An exposed strand offers backbone groups that can hydrogen bond to water as readily as to a partner, so a binder must repay the cost of displacing that water. The site on the target, Gp37 protein from Pseudonocardiaceae, poses this problem with a strand of mixed polar and nonpolar residues beside a helix bearing both positive and negative charge. All structures and binding effects here are inferred by computation, not observed.

Target sequence: MTDVSRIPAAIDGLVALCTTATAPAEPLHGVHVYDGPPVTDLSDPLMLFLGDTPDTLESVTGTQTFAELGGASRDETFSISCTAVARSGDTDMKARRDAAHAIMAAVERLLRPGEPGADITLGGAVLWAQVGGDIVLSQLQYAKGSLARLRFAVTCRARLT

Starting minibinder sequence: GATVTIPNDGKVYKIIDVDYDVDMPDDMALFIEAYFNRNGDAVVNITVDAEDDVDLVLTVTYTDKDGDTKTFTYDVTVEAPHHN

Structure prediction before any mutation:
Amino acid sequence: MTDVSRIPAAIDGLVALCTTATAPAEPLHGVHVYDGPPVTDLSDPLMLFLGDTPDTLESVTGTQTFAELGGASRDETFSISCTAVARSGDTDMKARRDAAHAIMAAVERLLRPGEPGADITLGGAVLWAQVGGDIVLSQLQYAKGSLARLRFAVTCRARLT
Amino acid sequence: GATVTIPNDGKVYKIIDVDYDVDMPDDMALFIEAYFNRNGDAVVNITVDAEDDVDLVLTVTYTDKDGDTKTFTYDVTVEAPHHN
Repeated sequence: MTDVSRIPAAIDGLVALCTTATAPAEPLHGVHVYDGPPVTDLSDPLMLFLGDTPDTLESVTGTQTFAELGGASRDETFSISCTAVARSGDTDMKARRDAAHAIMAAVERLLRPGEPGADITLGGAVLWAQVGGDIVLSQLQYAKGSLARLRFAVTCRARLT
Repeated sequence: GATVTIPNDGKVYKIIDVDYDVDMPDDMALFIEAYFNRNGDAVVNITVDAEDDVDLVLTVTYTDKDGDTKTFTYDVTVEAPHHN
């Protein structure tokens, strides 16, 4: 079987990394991690959605000119869309956006080379992964409630073989 | 609604805070979305669910790629949706 894209394996690797990090004393403790896009009516105060809309920035096709052994390797660059959500029944919007940013900071720490528990390869799915790309901050405030949503990306470089 | 756009002079920024000062009656909802467009301009879209237009003071805090913090403040009138 020839892999056409590393995106599925990268999403699986990111989900596994983040889910492991929800353990006590880990960076995402207290955060509910979901595989897939945000859904309505979830009541958790802290949520992280992984892989809600993969966005391939570019597909890179590489040919080894020295093609030792006759192979051609191709590179793929893509972004995994992620969403951090913090919600509460109070109106403290600063607390909500700070909590949403703390979730993204935890993901960034898990992708920081040399940090304990970090894995920039997403379990070997990619050459490297890092938090990057576009950031969108959304804030929704009612008289008796507040929600902050932070959309960010995990940008990946992979080698297809 | 209302849109505020802050032109980018070629620096890379991250939006880290969007703050506002407004009274919230029980039946009002305020939605704010902040991002950088493809030209690098900071864009803040504001939507309100209210009977009348809402005046607010919008404060946007962001950083450039070097980590320097910048703040802009705007007096904004957010147009209420028209139901009729």

In the starting model, binder L30, I32 and A34 pair backbone to backbone with target Q141, Q139 and L137, while binder D17 and D19 form salt bridges with target R97. Every mutation is in the binder, and each design is compared with the parent sequence, meaning the best design so far.

Q: Does the V12D, I32T design retain, exceed or fall short of the predicted binding of the parent sequence?

A: It exceeds it. Binder T32 keeps the backbone pairing with target Q139 and adds a hydrogen bond to that residue, plausibly because its hydroxyl suits a polar neighbor. Binder loop position 12 has no lasting target contact before or after, so I32T is the likelier contributor, though neither mutation is tested alone. The gain comes despite binder D17 now lying near the like charge of target D98. Both mutations enter the parent sequence.

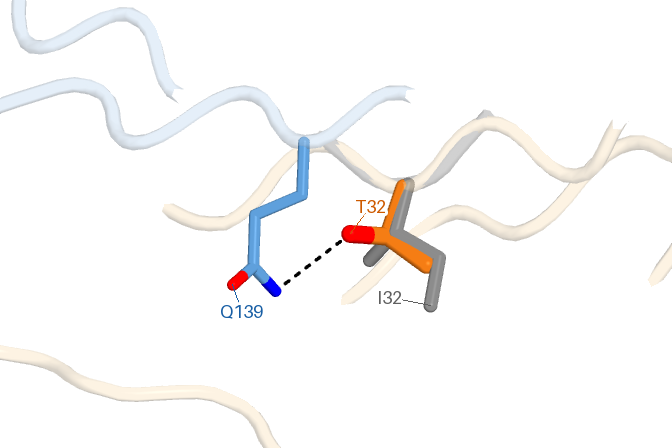
I32T beside target Q139, with the old side chain gray, the new one orange and the target's residues blue. Dashes in these pictures mark polar contacts in a single prediction; the discussion ignores those that don't recur across predictions.

Q: Are I16V, M24L and L30I together predicted to strengthen or weaken binding?

A: Neither; predicted binding stays about the same. Binder position 16 loses its backbone hydrogen bond to target H101, and loop residue L24 rests against target Q141 and Y142 without reaching A143 as methionine does. Binder I30 preserves the pairing with Q141. These conservative nonpolar exchanges appear tolerated, but the parent sequence stays unchanged.

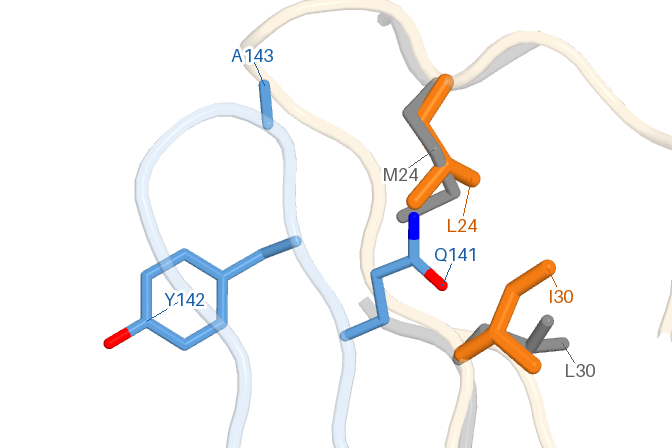
M24L and L30I with target Q141, Y142 and A143.

Q: Are Y20W, M24F and L30I likely to harm binding?

A: No, they are likely beneficial as a set. Binder strand residue W20 keeps tyrosine's contact and hydrogen bond with target Q141, and its larger ring also reaches target M93 and Q139. Binder F24 covers the same residues as methionine, and I30 still pairs with Q141. An indole spanning helix and strand is a reasonable explanation, although its share is not isolated. All three mutations join the parent sequence.

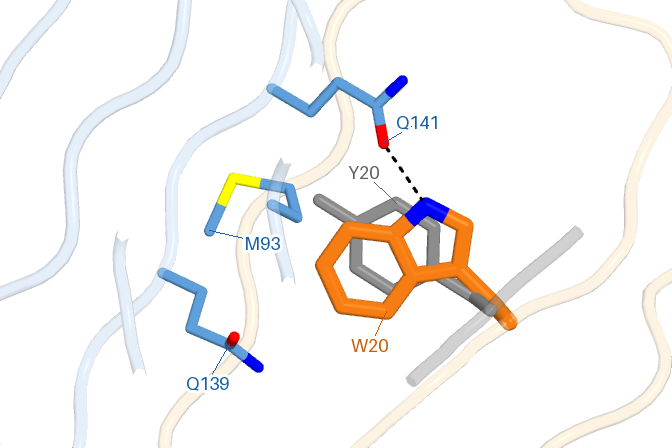
Y20W with target M93, Q139 and Q141.

Q: Does the D19W, F31H design retain, exceed or fall short of the parent's predicted binding?

A: It falls far short. Binder W19 lies against target R97 but cannot reproduce aspartate's salt bridge. Binder H31 still meets target L140, now offering a more polar ring to a nonpolar side chain. Either change could account for the loss.

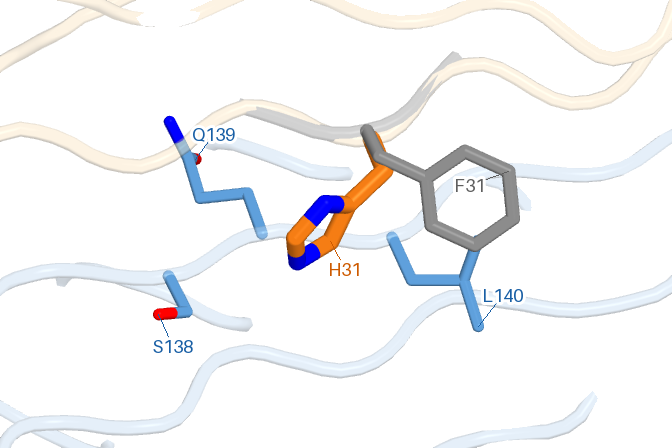
F31H with target S138, Q139 and L140.

Q: Are Y13N, I16F and D26M predicted to strengthen or weaken binding?

A: They are predicted to weaken it. Binder N13 gives up a faint contact with target I135, while M26 gains contact with target K144. Target H101 loses both the backbone hydrogen bond from binder position 16 and its contact with binder I15. Since the I16V design loses that bond without evident cost, disturbance of I15 by the bulky F16 is a more plausible contributor.

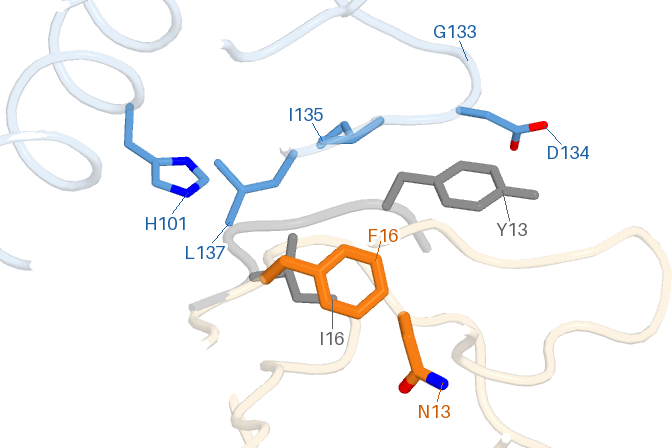
I16F and Y13N with target H101, I135 and L137.

Q: Are P25I and E33K likely to harm binding?

A: Yes, they are likely harmful. Binder position 25 loses a glancing contact with target A143, while K33 leans on target V136 just as glutamate does. These contacts explain little; losing proline's restraint on the loop or reversing the strand's charge may matter.

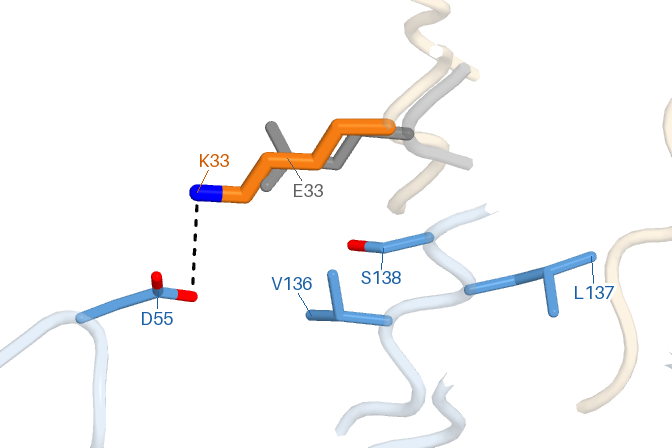
E33K with target D55, V136, L137 and S138.

Q: Does the Y13Q, V18F design retain, exceed or fall short of the parent's predicted binding?

A: It falls far short, and the binder cannot be placed reliably on the target. In the parent, binder Y13 only grazes target I135, but the V18 backbone hydrogen bonds to target R97 and Q139. A phenyl ring may be too large for that close approach.

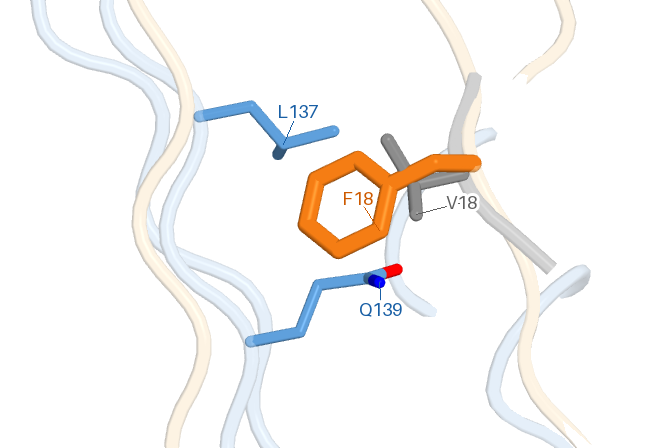
V18F with target L137 and Q139.

Q: Are K14F, I30T and E33Y predicted to strengthen or weaken binding?

A: They are predicted to weaken it greatly, with no dependable bound arrangement. In the parent, binder K14 brushes target I135, I30 pairs with target Q141 and E33 rests on target V136. Exchanging charges for aromatic rings while making position 30 polar may unsettle the pairing strand, but the cause is unresolved.

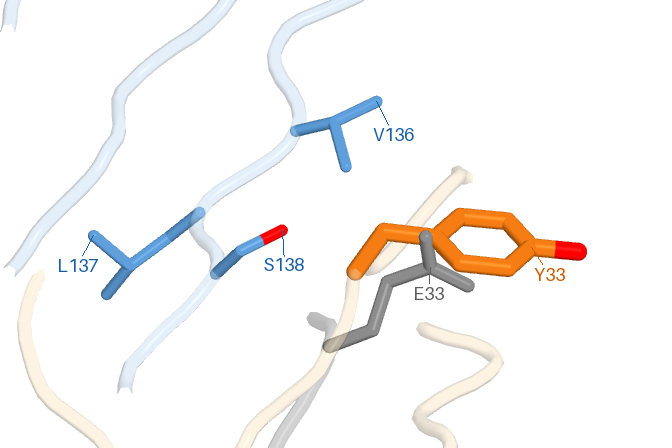
E33Y with target V136, L137 and S138, the variant overlaid on the parent's pose.

Q: Are I16M, V18E and F36Y likely to harm binding?

A: Yes, they are likely very harmful, and the modelled complex becomes uncertain. In the parent, binder I16 and V18 make backbone hydrogen bonds to the target, whereas F36 only skims target I135. Glutamate at 18 may put a charge where water cannot easily stabilize it, although the other mutations could share the blame.

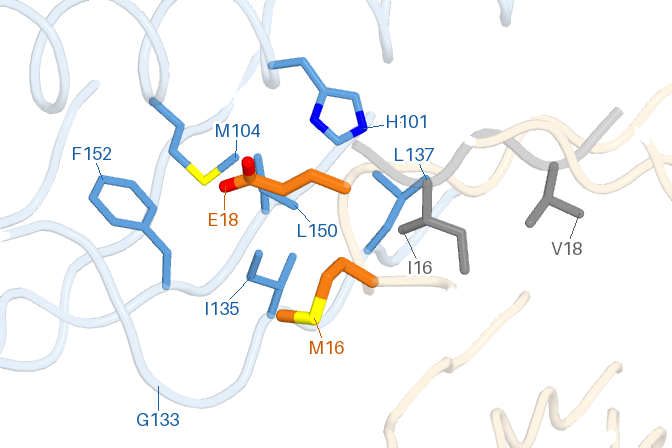
I16M and V18E overlaid on the parent's pose, with target H101, M104, L137, L150 and F152.

Q: Does the D19F, F24N, A29I design retain, exceed or fall short of the parent's predicted binding?

A: It falls far short. Binder F19 touches target R97 without a salt bridge, and the small, polar N24 loses phenylalanine's hold on target Q141, Y142 and A143. Binder I29 meets Y142 more fully than alanine does, apparently too little compensation.

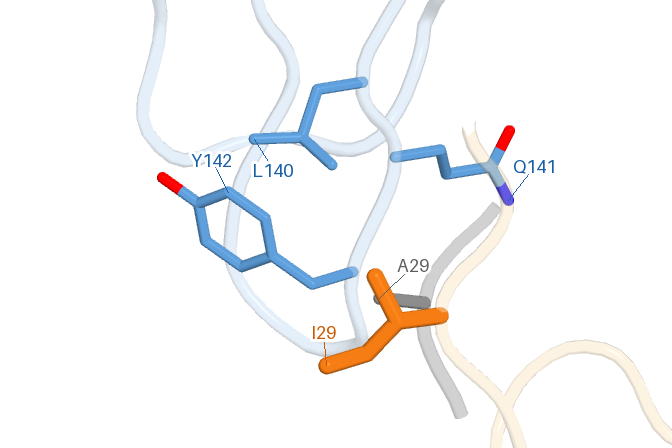
A29I with target L140, Q141 and Y142.

Q: Are Y13F and F24L predicted to strengthen or weaken binding?

A: They are predicted to weaken it sharply. Binder L24 keeps target Q141 but loses Y142 and A143, although binder A29 now settles against Y142. Binder position 13 loses its light touch on target I135. Leucine at 24 is tolerated in the earlier M24L design, so the cost may depend on the surrounding sequence, reflect an advantage of the aromatic ring, or come partly from Y13F.

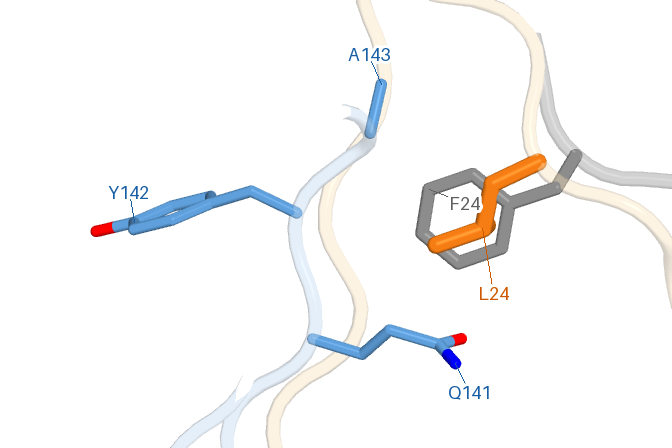
F24L with target Q141, Y142 and A143.

Q: Are I15V and E33A likely to harm binding?

A: Yes, they are likely very harmful. Binder V15 scarcely reaches target H101, which isoleucine contacts well, and A33 leaves target V136 for marginal contact with L137 and S138. Shortening both side chains plausibly leaves this end of the interface loosely filled.

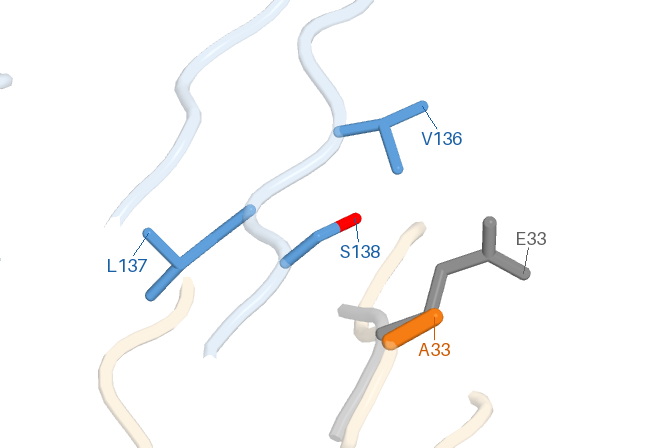
E33A with target V136, L137 and S138.

Q: Does the K14A, D26E, F36Y design retain, exceed or fall short of the parent's predicted binding?

A: It falls far short. Binder A14 loses lysine's slight contact with target I135, while E26 and Y36 remain peripheral, near target A143 and I135 respectively. The backbone hydrogen bond from binder I16 to target H101 also disappears. These changes do not readily explain so large a drop.

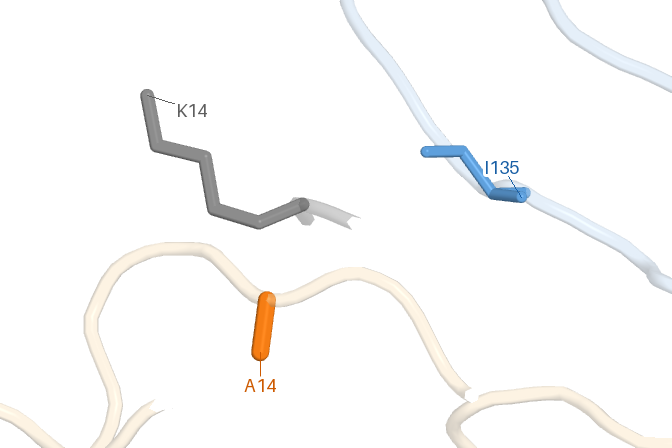
K14A with target I135.

Q: Are K14I and I15S predicted to strengthen or weaken binding?

A: They are predicted to weaken it. Binder position 14 still grazes target I135, but S15 retains little of isoleucine's contact with target H101. Binder I16 and V18 lose their backbone hydrogen bonds to target H101 and R97 respectively, and binder D17 is no longer near target D98. This suggests that the whole segment eases away from the helix.

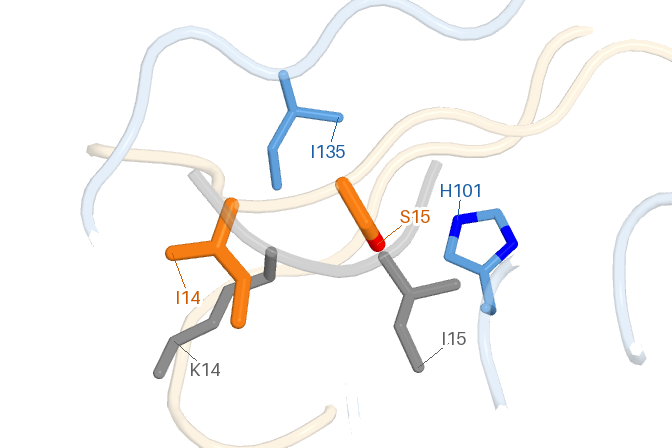
K14I and I15S with target H101 and I135.

Q: Are I15S and F31D likely to harm binding?

A: Yes, they are likely very harmful, and no trustworthy complex emerges. The mutations remove the nonpolar side chains that cover target H101 and L140. I15S also occurs in the less damaging preceding design, which casts suspicion on placing aspartate beside a leucine, without isolating that effect.

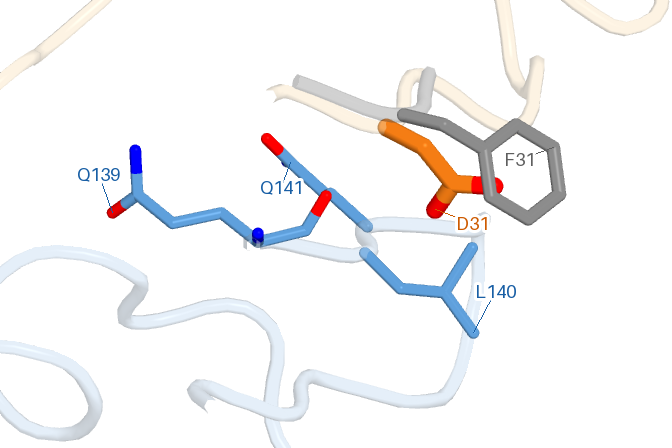
F31D with target Q139, L140 and Q141, the variant overlaid on the parent's pose.

Q: Does the I15V, D17K design retain, exceed or fall short of the parent's predicted binding?

A: It falls short. Binder V15 maintains contact with target H101 this time. Binder K17 still lies along target R97 and removes the like-charge pairing with target D98, but it sacrifices the salt bridge and brings positive charge toward the arginine. That trade appears unfavorable, though the shorter V15 may contribute.

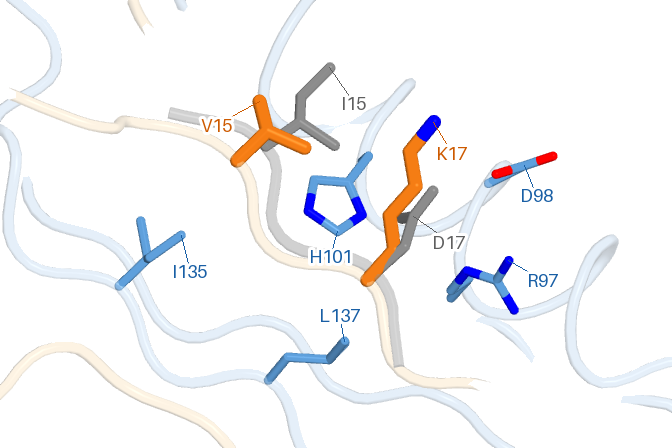
D17K and I15V with target R97, D98 and H101.

Q: Are Y13I, D19Y and W20I predicted to strengthen or weaken binding?

A: They are predicted to weaken it greatly. Binder Y19 contacts target R97 without charge pairing. Binder I20 loses target M93 and Q139, along with the hydrogen bond to Q141, which it now hardly reaches. These losses probably matter more than binder position 13 slipping away from target I135.

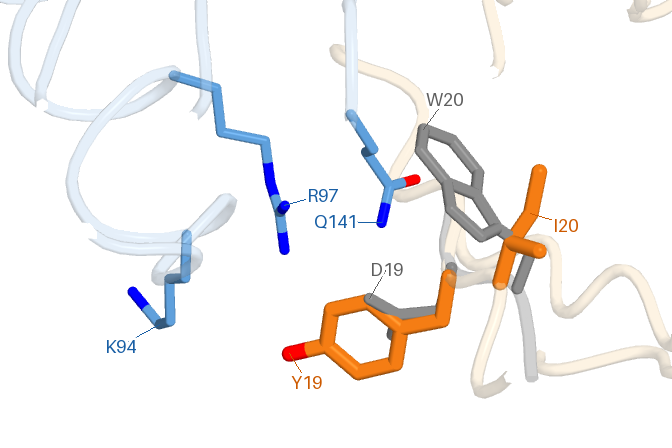
W20I and D19Y with target K94, R97 and Q141, the parent overlaid on the variant's pose.

Q: Are D19Y, D26F and A29N likely to harm binding?

A: Yes, they are likely very harmful. Binder N29 gains firmer contact with target Y142 and a hydrogen bond to the A143 backbone, while F26 finds no stable partner. However, binder Y19 forfeits the salt bridge to target R97, W20 loses its hydrogen bond to target Q141, and F24 comes away from target Q141 and Y142. The local gain seems outweighed by the wider disruption.

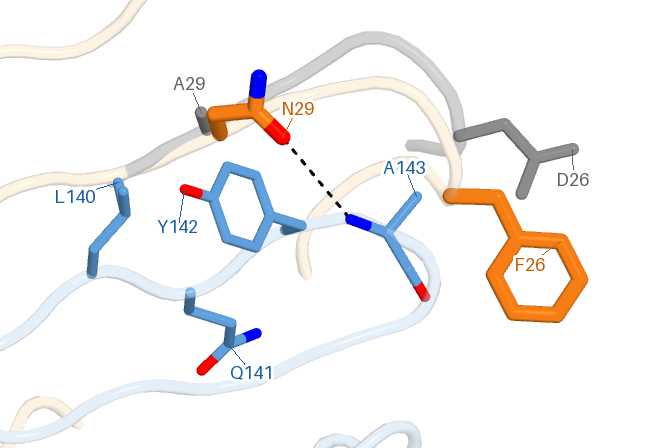
A29N and D26F with target L140, Q141, Y142 and A143.

The best design overall is the third, carrying V12D, Y20W, M24F, L30I and I32T. It is predicted to bind far better than the start, and its interface is modelled with confidence.

Final sequence: GATVTIPNDGKDYKIIDVDWDVDFPDDMAIFTEAYFNRNGDAVVNITVDAEDDVDLVLTVTYTDKDGDTKTFTYDVTVEAPHHN

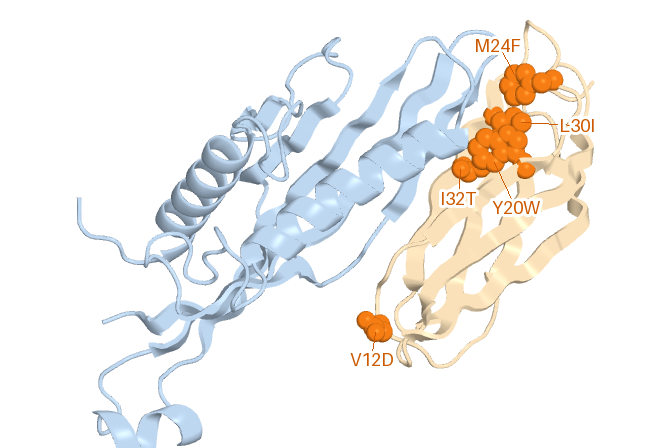
The final complex, with the target pale blue, the binder pale orange and the side chains that differ from the start as orange spheres.

The predictions favor a binder that pairs its backbone at positions 30, 32 and 34 with target Q141, Q139 and L137, with threonine at 32 adding a polar bond. Around this pairing they favor aromatic side chains: binder W20 spanning target M93, Q139 and Q141, F24 over target Q141 to A143, and F31 against target L140. Binder E33 and Y35 cover target V136. Along the helix, they favor acidic binder residues at 17 and 19 for target R97, isoleucine at 15 against target H101, and a compact nonpolar residue at 18, whose backbone bonds to both helix and strand.

The designs predicted to fare worse suggest avoiding aromatic replacements for binder D19, positive charge at 17, bulk or charge at 18, polar residues at 31, and smaller side chains at 15, 20, 24 or 33. Because every design changes several residues at once, each of these preferences remains an inference.